Researcher: How does a binder grip a mostly helical surface where oily side chains lie among charged and polar ones that are costly to strip of water? That is the problem posed by our target, a putative DnaK suppressor protein from Pseudomonadota.

The target sequence is: MDVTVFRKLILAEIAELEGLSKSSKSGRDPVTLDQQSVGRLSRMDAMQQQSMDLAREERRQQRLIILAAALQRIEADDYGYCLGCDEPIKPARLQIDPAVTTCVSCAV

The starting design, a 93-residue minibinder, is: GPEREVTIYSPDGKKLAQFKGKSVEEIIEKAKEILAKNKKEKRINLVVDIDSEDREEFIEESKKYLEEKNIQFGMIGPLLNEPYILIDLKKNN

Modelled complex:
């Protein structure tokens, strides 16, 4: 299997997720909201937003782990096989998600 | 010595276990036990939380230990720019 396209897709998504993570971190500083909105309710909203941002960051970390693992399988010449049935995963499925580890039948 | 937090993932990202370990040997041997207990899994990903100044040495020690014990693994290296190391551990054939 020619993995060149899938390596490029994986690296691009990794770069995007790393950029979004850094950008989100900078944008979440409890900063200079307008002074009229600074109050108890505004502080409660900011704390709730921080909780949701931490949950989003956790999902990004999990996706980064999956992508890094797929990249390692490429480098080990062990990419593109279903971990459930050992059959090749269809290229169209890998083009949609190059980090997928199962064929459609095993993806329950 | 410092204890390092280790998280074990299936290849599709499911968290299988989490534990702490001090040495490469302790961490790898615990991971092997977890892989053995998960009979449907053929491999796991270890994510090791480790300080930036210790990563390179830990990677080299881990490679040496895996090779000396003839433990099958994919690659080992830094997890991108995060404060973690990723180890791809396989069941022996």
């Amino acid at each position: 299997m020619d993995v060149t396209v899938f390596r490029k897709l994986i690296l691009a998504e990794i770069a995007e997720l790393e950029g979004l993570s850094k950008s989100s971190k900078s944008g979440r500083d409890p900063v200079t909201l307008d002074q009229q909105s600074v109050g108890r309710l505004s502080r409660m909203d900011a704390m709730q937003q921080q909780s949701m941002d931490l949950a989003r960051e956790e999902r990004r970390q999990q996706r980064l782990i999956i992508l890094a693992a797929a990249l390692q399988r490429i480098e080990a010449d062990d990419y593109g096989y279903c971990l459930g049935c050992d059959e090749p995963i269809k290229p169209a499925r890998l083009q949609i998600d190059p980090a997928v580890t199962t064929c459609v039948s095993c993806a329950v | 010595g410092p204890e390092r937090e280790v998280t074990i993932y299936s290849p599709d990202g499911k968290k299988l276990a989490q534990f702490k370990g001090k040495s490469v040997e302790e961490i790898i041997e615990k991971a092997k036990e977890i892989l053995a207990k998960n009979k449907k899994e053929k491999r796991i990903n270890l994510v090791v939380d480790i300080d930036s100044e210790d990563r390179e040495e830990f990677i080299e020690e881990s490679k040496k230990y895996l090779e000396e014990k003839n433990i099958q693994f994919g690659m080992i290296g830094p997890l991108l720019n995060e404060p973690y190391i990723l180890i791809d551990l396989k069941k022996n054939n």

Modeller: Every structure and outcome here is a computed prediction, untested by experiment. Each trial mutates the best design so far, called the template.

Researcher: The first trial is V to L at position 47, a strand residue resting on the target's I65. Does it tend to improve or spoil binding?

Modeller: It is predicted to do neither, so the template stays. Leucine still rests on I65, and the binder's Y84 gains a hydrogen bond to target Q61. Valine apparently covers this spot well enough.

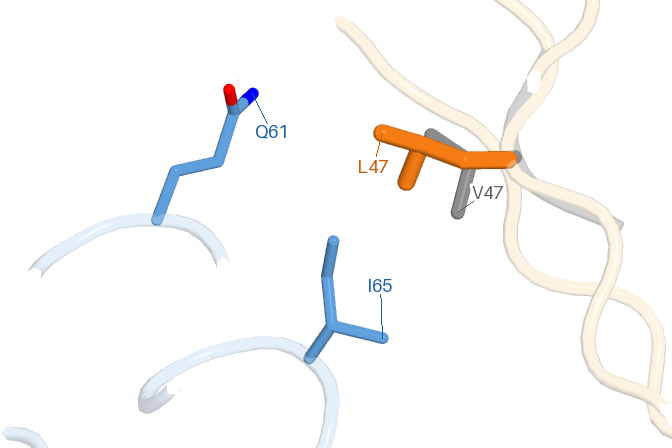
V to L at position 47 near target Q61 and I65, with the old side chain gray, the new one orange and target residues blue. These views use one predicted model apiece and draw its polar contacts as dashes; a bond that most other predictions lack is treated as absent in the text.

Researcher: The binder's M75, on another strand, lies against target Q72. How does M to L at position 75 compare with the template?

Modeller: It matches the template closely in predicted affinity and is not kept. Leucine preserves the Q72 contact, while binder L79 leaves target I65. One aliphatic side chain seems to stand in for the other.

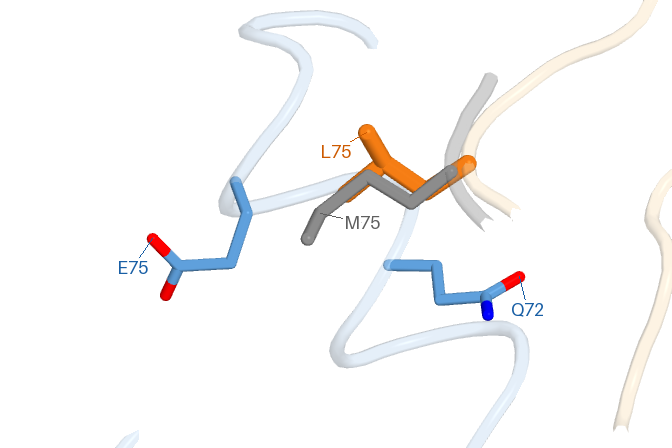
M to L at position 75, with target Q72 and E75.

Researcher: What's the verdict on P to A at position 11 with L to Y at position 80? These loop residues touch the target's L83 and I14, respectively.

Modeller: No real change in modelled binding, and neither is kept. Alanine retains L83 and adds a backbone hydrogen bond to target T101. Tyrosine loses I14 and only grazes target E18 and A68. A gain may offset a loss, but the pair cannot be separated here.

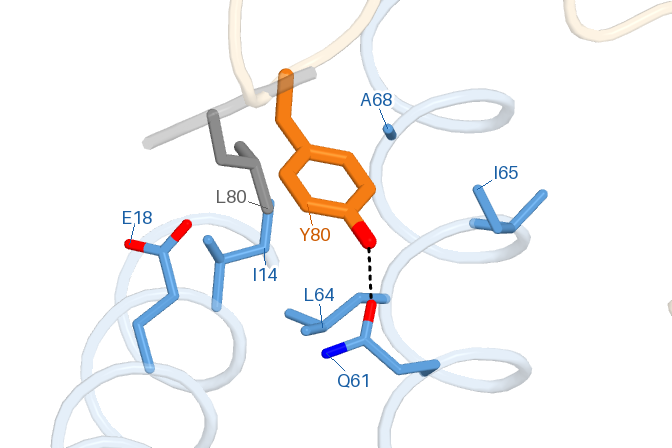
L to Y at position 80, with target I14, E18, Q61, L64, I65 and A68.

Researcher: Binder L86 packs against target A68, A69 and Q72, while D88 on the same strand has no steady partner. Does L to M at position 86 with D to L at position 88 reduce affinity?

Modeller: No, predicted affinity seems steady, and the template stands. Methionine keeps A69 and Q72 but loses A68, and the new leucine finds no lasting contact. Binder V47 and L79 also leave target I65. The contacts don't explain why these losses cost so little.

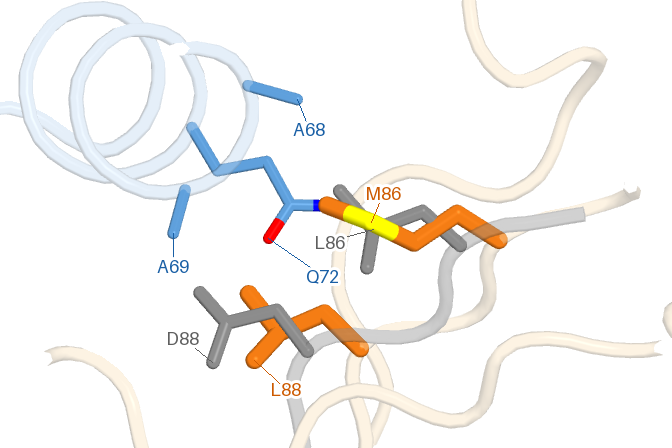
L to M at position 86 and D to L at position 88, with target A68, A69 and Q72.

Researcher: What's the effect of K to R at position 90, a strand lysine that just brushes target D78?

Modeller: Neutral, as predicted, so it is not adopted. Arginine forms a salt bridge with D78, while binder L79 slips off target I65. Surface ion pairs compete with water, which may limit the value of this one.

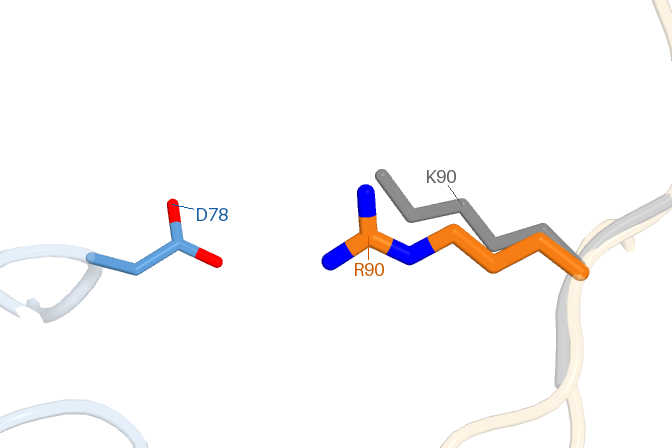
K to R at position 90 near target D78, with the old binder laid onto the new pose.

Researcher: Characterise the effect of M to F at position 75, where methionine leans on target Q72.

Modeller: Favorable: computed binding improves, and this becomes the template. Phenylalanine has the same partner, Q72. Since leucine makes no difference here, the benefit plausibly comes from a broad, rigid ring against the glutamine, more than from oiliness alone.

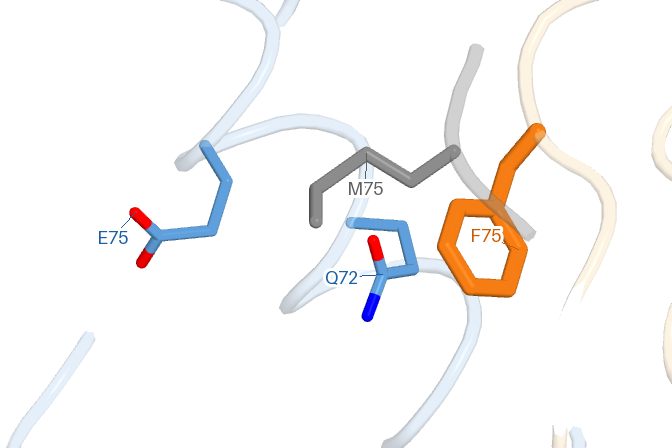
M to F at position 75, with target Q72 and E75.

Researcher: Binder G77, in a strand, has no steady contact, and E82, in a loop, sits near the like charge of target E18. Does G to A at position 77 with E to R at position 82 improve or spoil binding?

Modeller: It is predicted to improve it greatly, and both mutations enter the template. Arginine makes a salt bridge with E18 and a hydrogen bond to target Q61. Alanine meets target Q72, and binder F75 reaches target A69. Salt bridges from binder K42 and R43 to target D86 and D78 are lost. Turning repulsion into attraction and filling a small gap could both help, but neither mutation is tested alone.

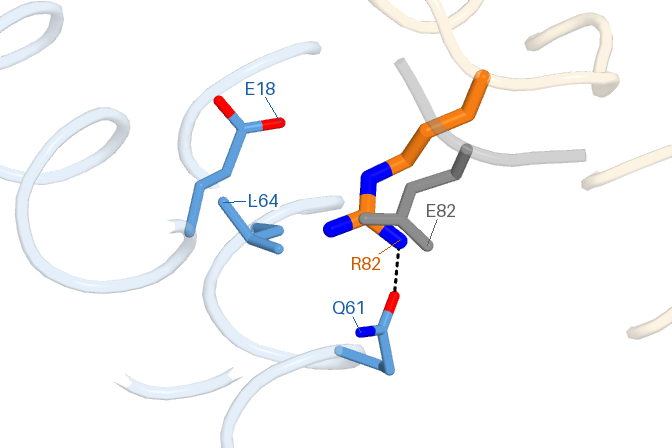
E to R at position 82, with target E18, Q61 and L64.

Researcher: The binder's loop residue L80 now nestles against target I14 and A68. How does L to V at position 80 compare?

Modeller: It falls short of the template in predicted affinity, so leucine stays. Valine holds no steady contact, probably because it is too short to reach those helical residues.

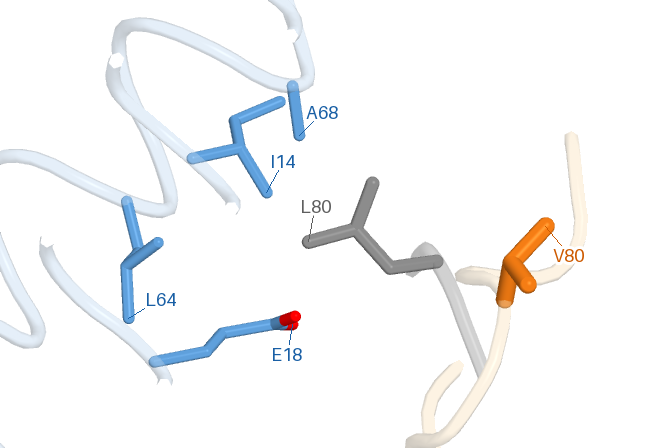
L to V at position 80, with target I14, E18, L64 and A68.

Researcher: What's the verdict on L to I at position 79, the adjacent loop residue, which only skims target I65 and A68?

Modeller: Unfavorable: weaker modelled binding, and it is discarded. Isoleucine settles on A68, but binder L80 loses both target I14 and A68. Branching close to the backbone may rearrange the loop at its neighbor's expense.

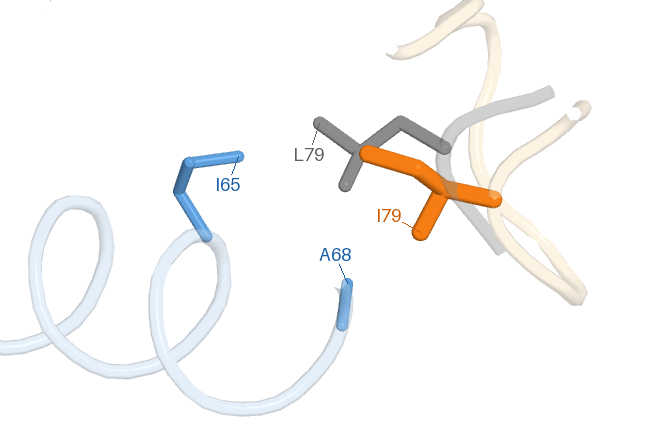
L to I at position 79, with target I65 and A68.

Researcher: Binder K15, in a loop, lightly touches target E58 and Q62, and R43, in a strand, lies on target L83. Does K to H at position 15 with R to W at position 43 reduce affinity?

Modeller: Yes, predicted affinity drops sharply, and neither is kept. The binder cannot be placed reliably, so there are no trustworthy contacts to explain the drop or to assign it to one mutation.

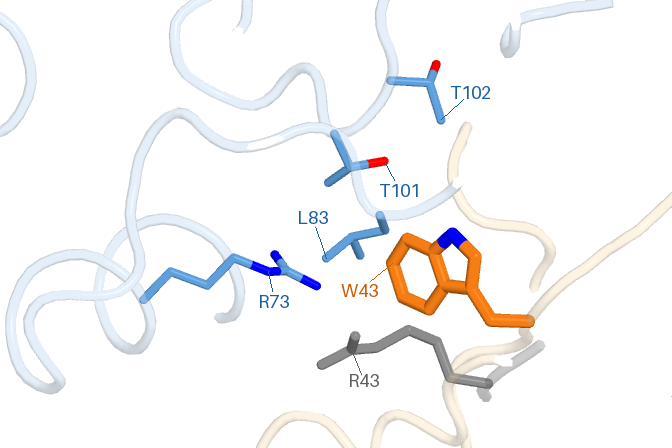
R to W at position 43, with target R73, L83, T101 and T102.

Researcher: Briefly, what's the effect of L to F at position 86, the strand leucine now covering target A68 and A69?

Modeller: Strongly negative for computed binding, so leucine remains. Phenylalanine keeps both alanines and adds target I65, so the contacts alone don't account for it. Perhaps the ring is too bulky where the binder's sheet closely approaches the helix.

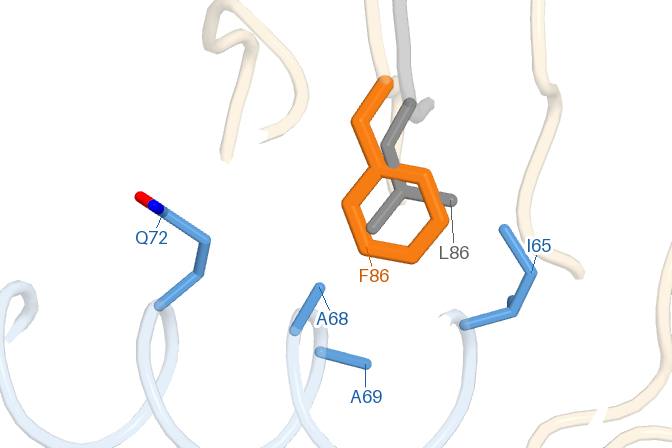
L to F at position 86, with target I65, A68, A69 and Q72.

Researcher: Characterise R to F at position 43, replacing just the arginine that lies on target L83.

Modeller: Very unfavorable: predicted binding suffers badly, and arginine stays. Phenylalanine touches target L83 and T101, and binder D88 gains a salt bridge with target R73, but binder P11 loses L83. A ring here may crowd the proline's loop, which would also fit the trial containing tryptophan.

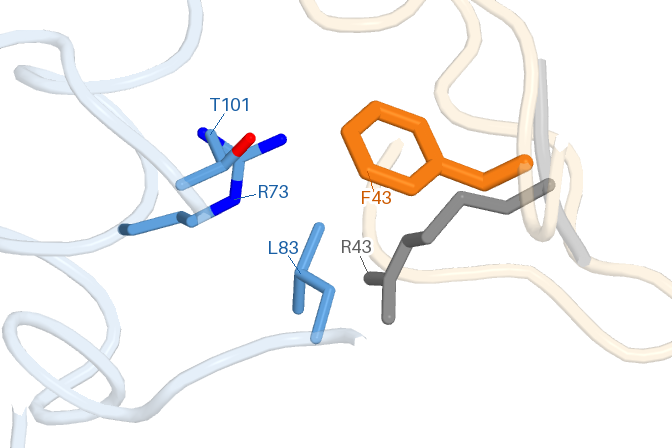
R to F at position 43, with target R73, L83 and T101.

Researcher: On the same strand, binder N45 scarcely reaches target A69. Does N to L at position 45 tend to improve or spoil binding?

Modeller: It is expected to improve it, and leucine joins the template. It packs against A69, although binder R43 now sits near the like charge of target R73. An alanine's methyl group probably suits leucine better than a polar amide that needs hydrogen bonds.

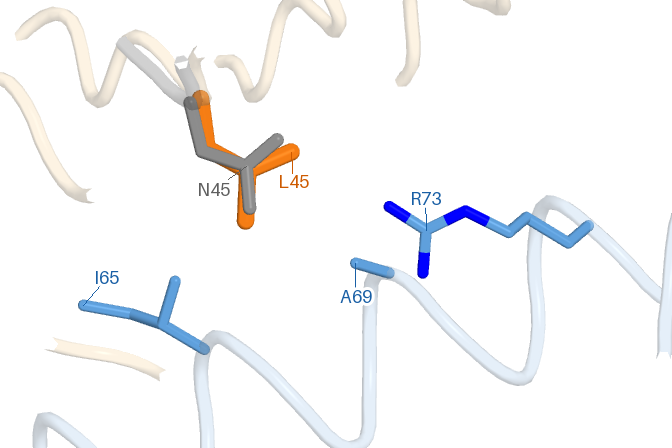
N to L at position 45, with target I65, A69 and R73.

Researcher: How does V to L at position 47 compare with this newer template, where valine still rests on target I65?

Modeller: It is again a close match in predicted affinity, and valine stays. Leucine keeps I65, and binder R82 gains a salt bridge with target E57. Binder L86 also picks up I65, but it and binder L80 leave target A68. Contacts seem to be traded without net gain.

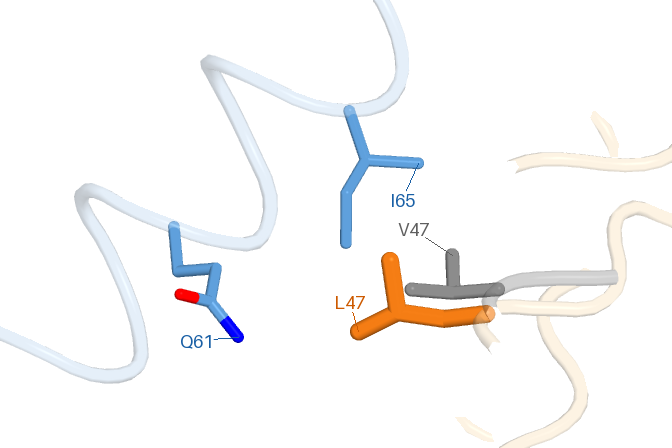
V to L at position 47, with target Q61 and I65.

Researcher: What's the verdict on L to F at position 45 with A to I at position 77? These strand residues meet target A69 and Q72, respectively.

Modeller: Unfavorable: weaker predicted binding, so neither is kept. The binder shifts, with phenylalanine on target I66 and A69 and isoleucine lacking a steady partner. Binder F75 loses target A69 and Q72, although binder G74 and L86 pick up Q72 and binder L79 meets target E18. Extra bulk at either position may push the sheet out of place.

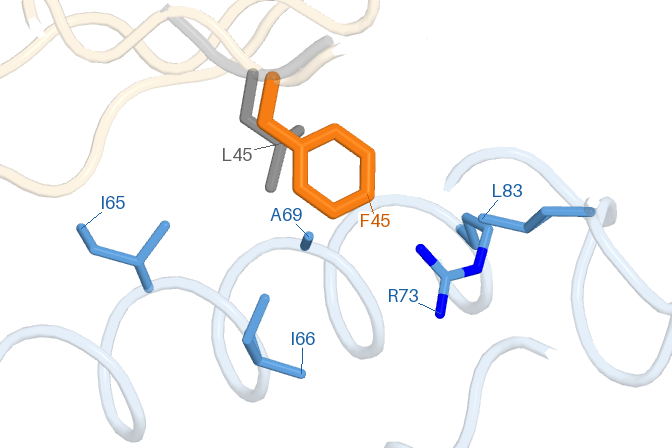
L to F at position 45, with target I65, I66, A69, R73 and L83.

Researcher: Does L to K at position 79 reduce affinity? That loop leucine still only grazes target I65 and A68.

Modeller: No, modelled affinity seems steady, and the template is retained. Lysine lies along target E18, with a backbone hydrogen bond to it. The pose shifts, taking binder F75 off target A69 and Q72, and binder A77 off Q72. In possible compensation, binder R43 pairs with target D78, binder G74 makes a backbone hydrogen bond to target Q72, and the binder's own Q72 meets target A76.

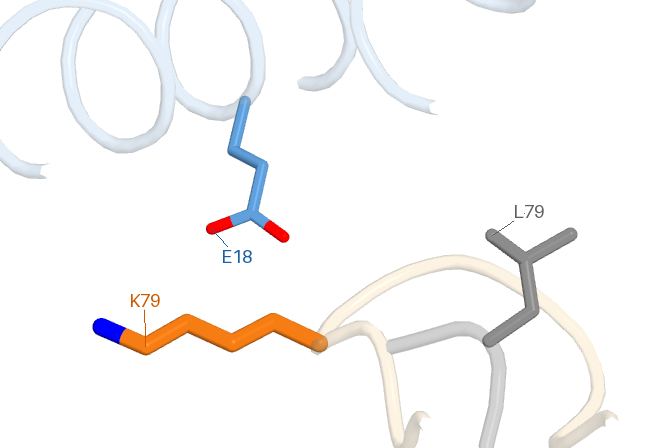
L to K at position 79 near target E18, with the old binder laid onto the new pose.

Researcher: Which design is best overall?

Modeller: The one carrying N to L at position 45, M to F at position 75, G to A at position 77 and E to R at position 82. It is predicted to bind far better than the start, with a confidently modelled interface.

Its sequence is: GPEREVTIYSPDGKKLAQFKGKSVEEIIEKAKEILAKNKKEKRILLVVDIDSEDREEFIEESKKYLEEKNIQFGFIAPLLNRPYILIDLKKNN

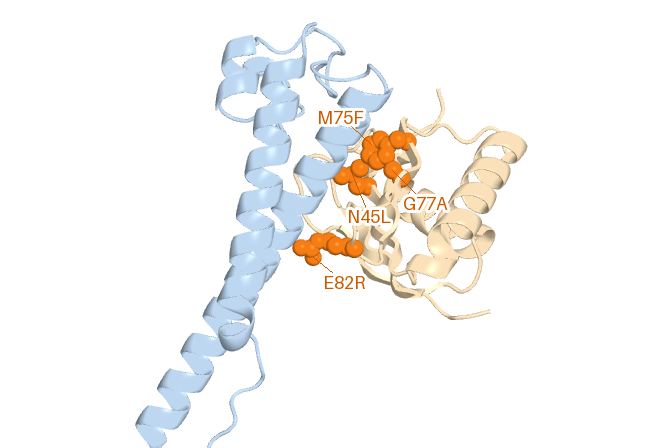
The final complex, with the target pale blue, the binder pale orange and side chains that differ from the start as orange spheres.

Researcher: So what does this target want from a binder?

Modeller: The predictions favor closely fitted nonpolar side chains over the target helix bearing I65, A68, A69 and Q72. On the binder, that means leucine at 45 and 86, valine or leucine at 47, phenylalanine at 75 and a small alanine at 77, with Y9 also covering target Q62 and I65. Leucine at 80 extends the grip to target I14.

At the edges, they favor arginine at 82 facing target E18 and Q61, though its benefit is seen only together with alanine at 77. Binder P11 and R43 cover target L83, and binder K42 hydrogen-bonds to the backbone of target G84.

They disfavor aromatic rings at binder positions 43 and 86, valine at 80, isoleucine at 79, and enlarging 45 and 77 together. An added contact or salt bridge does not reliably raise predicted affinity, so judge each mutation also by what its neighbors lose.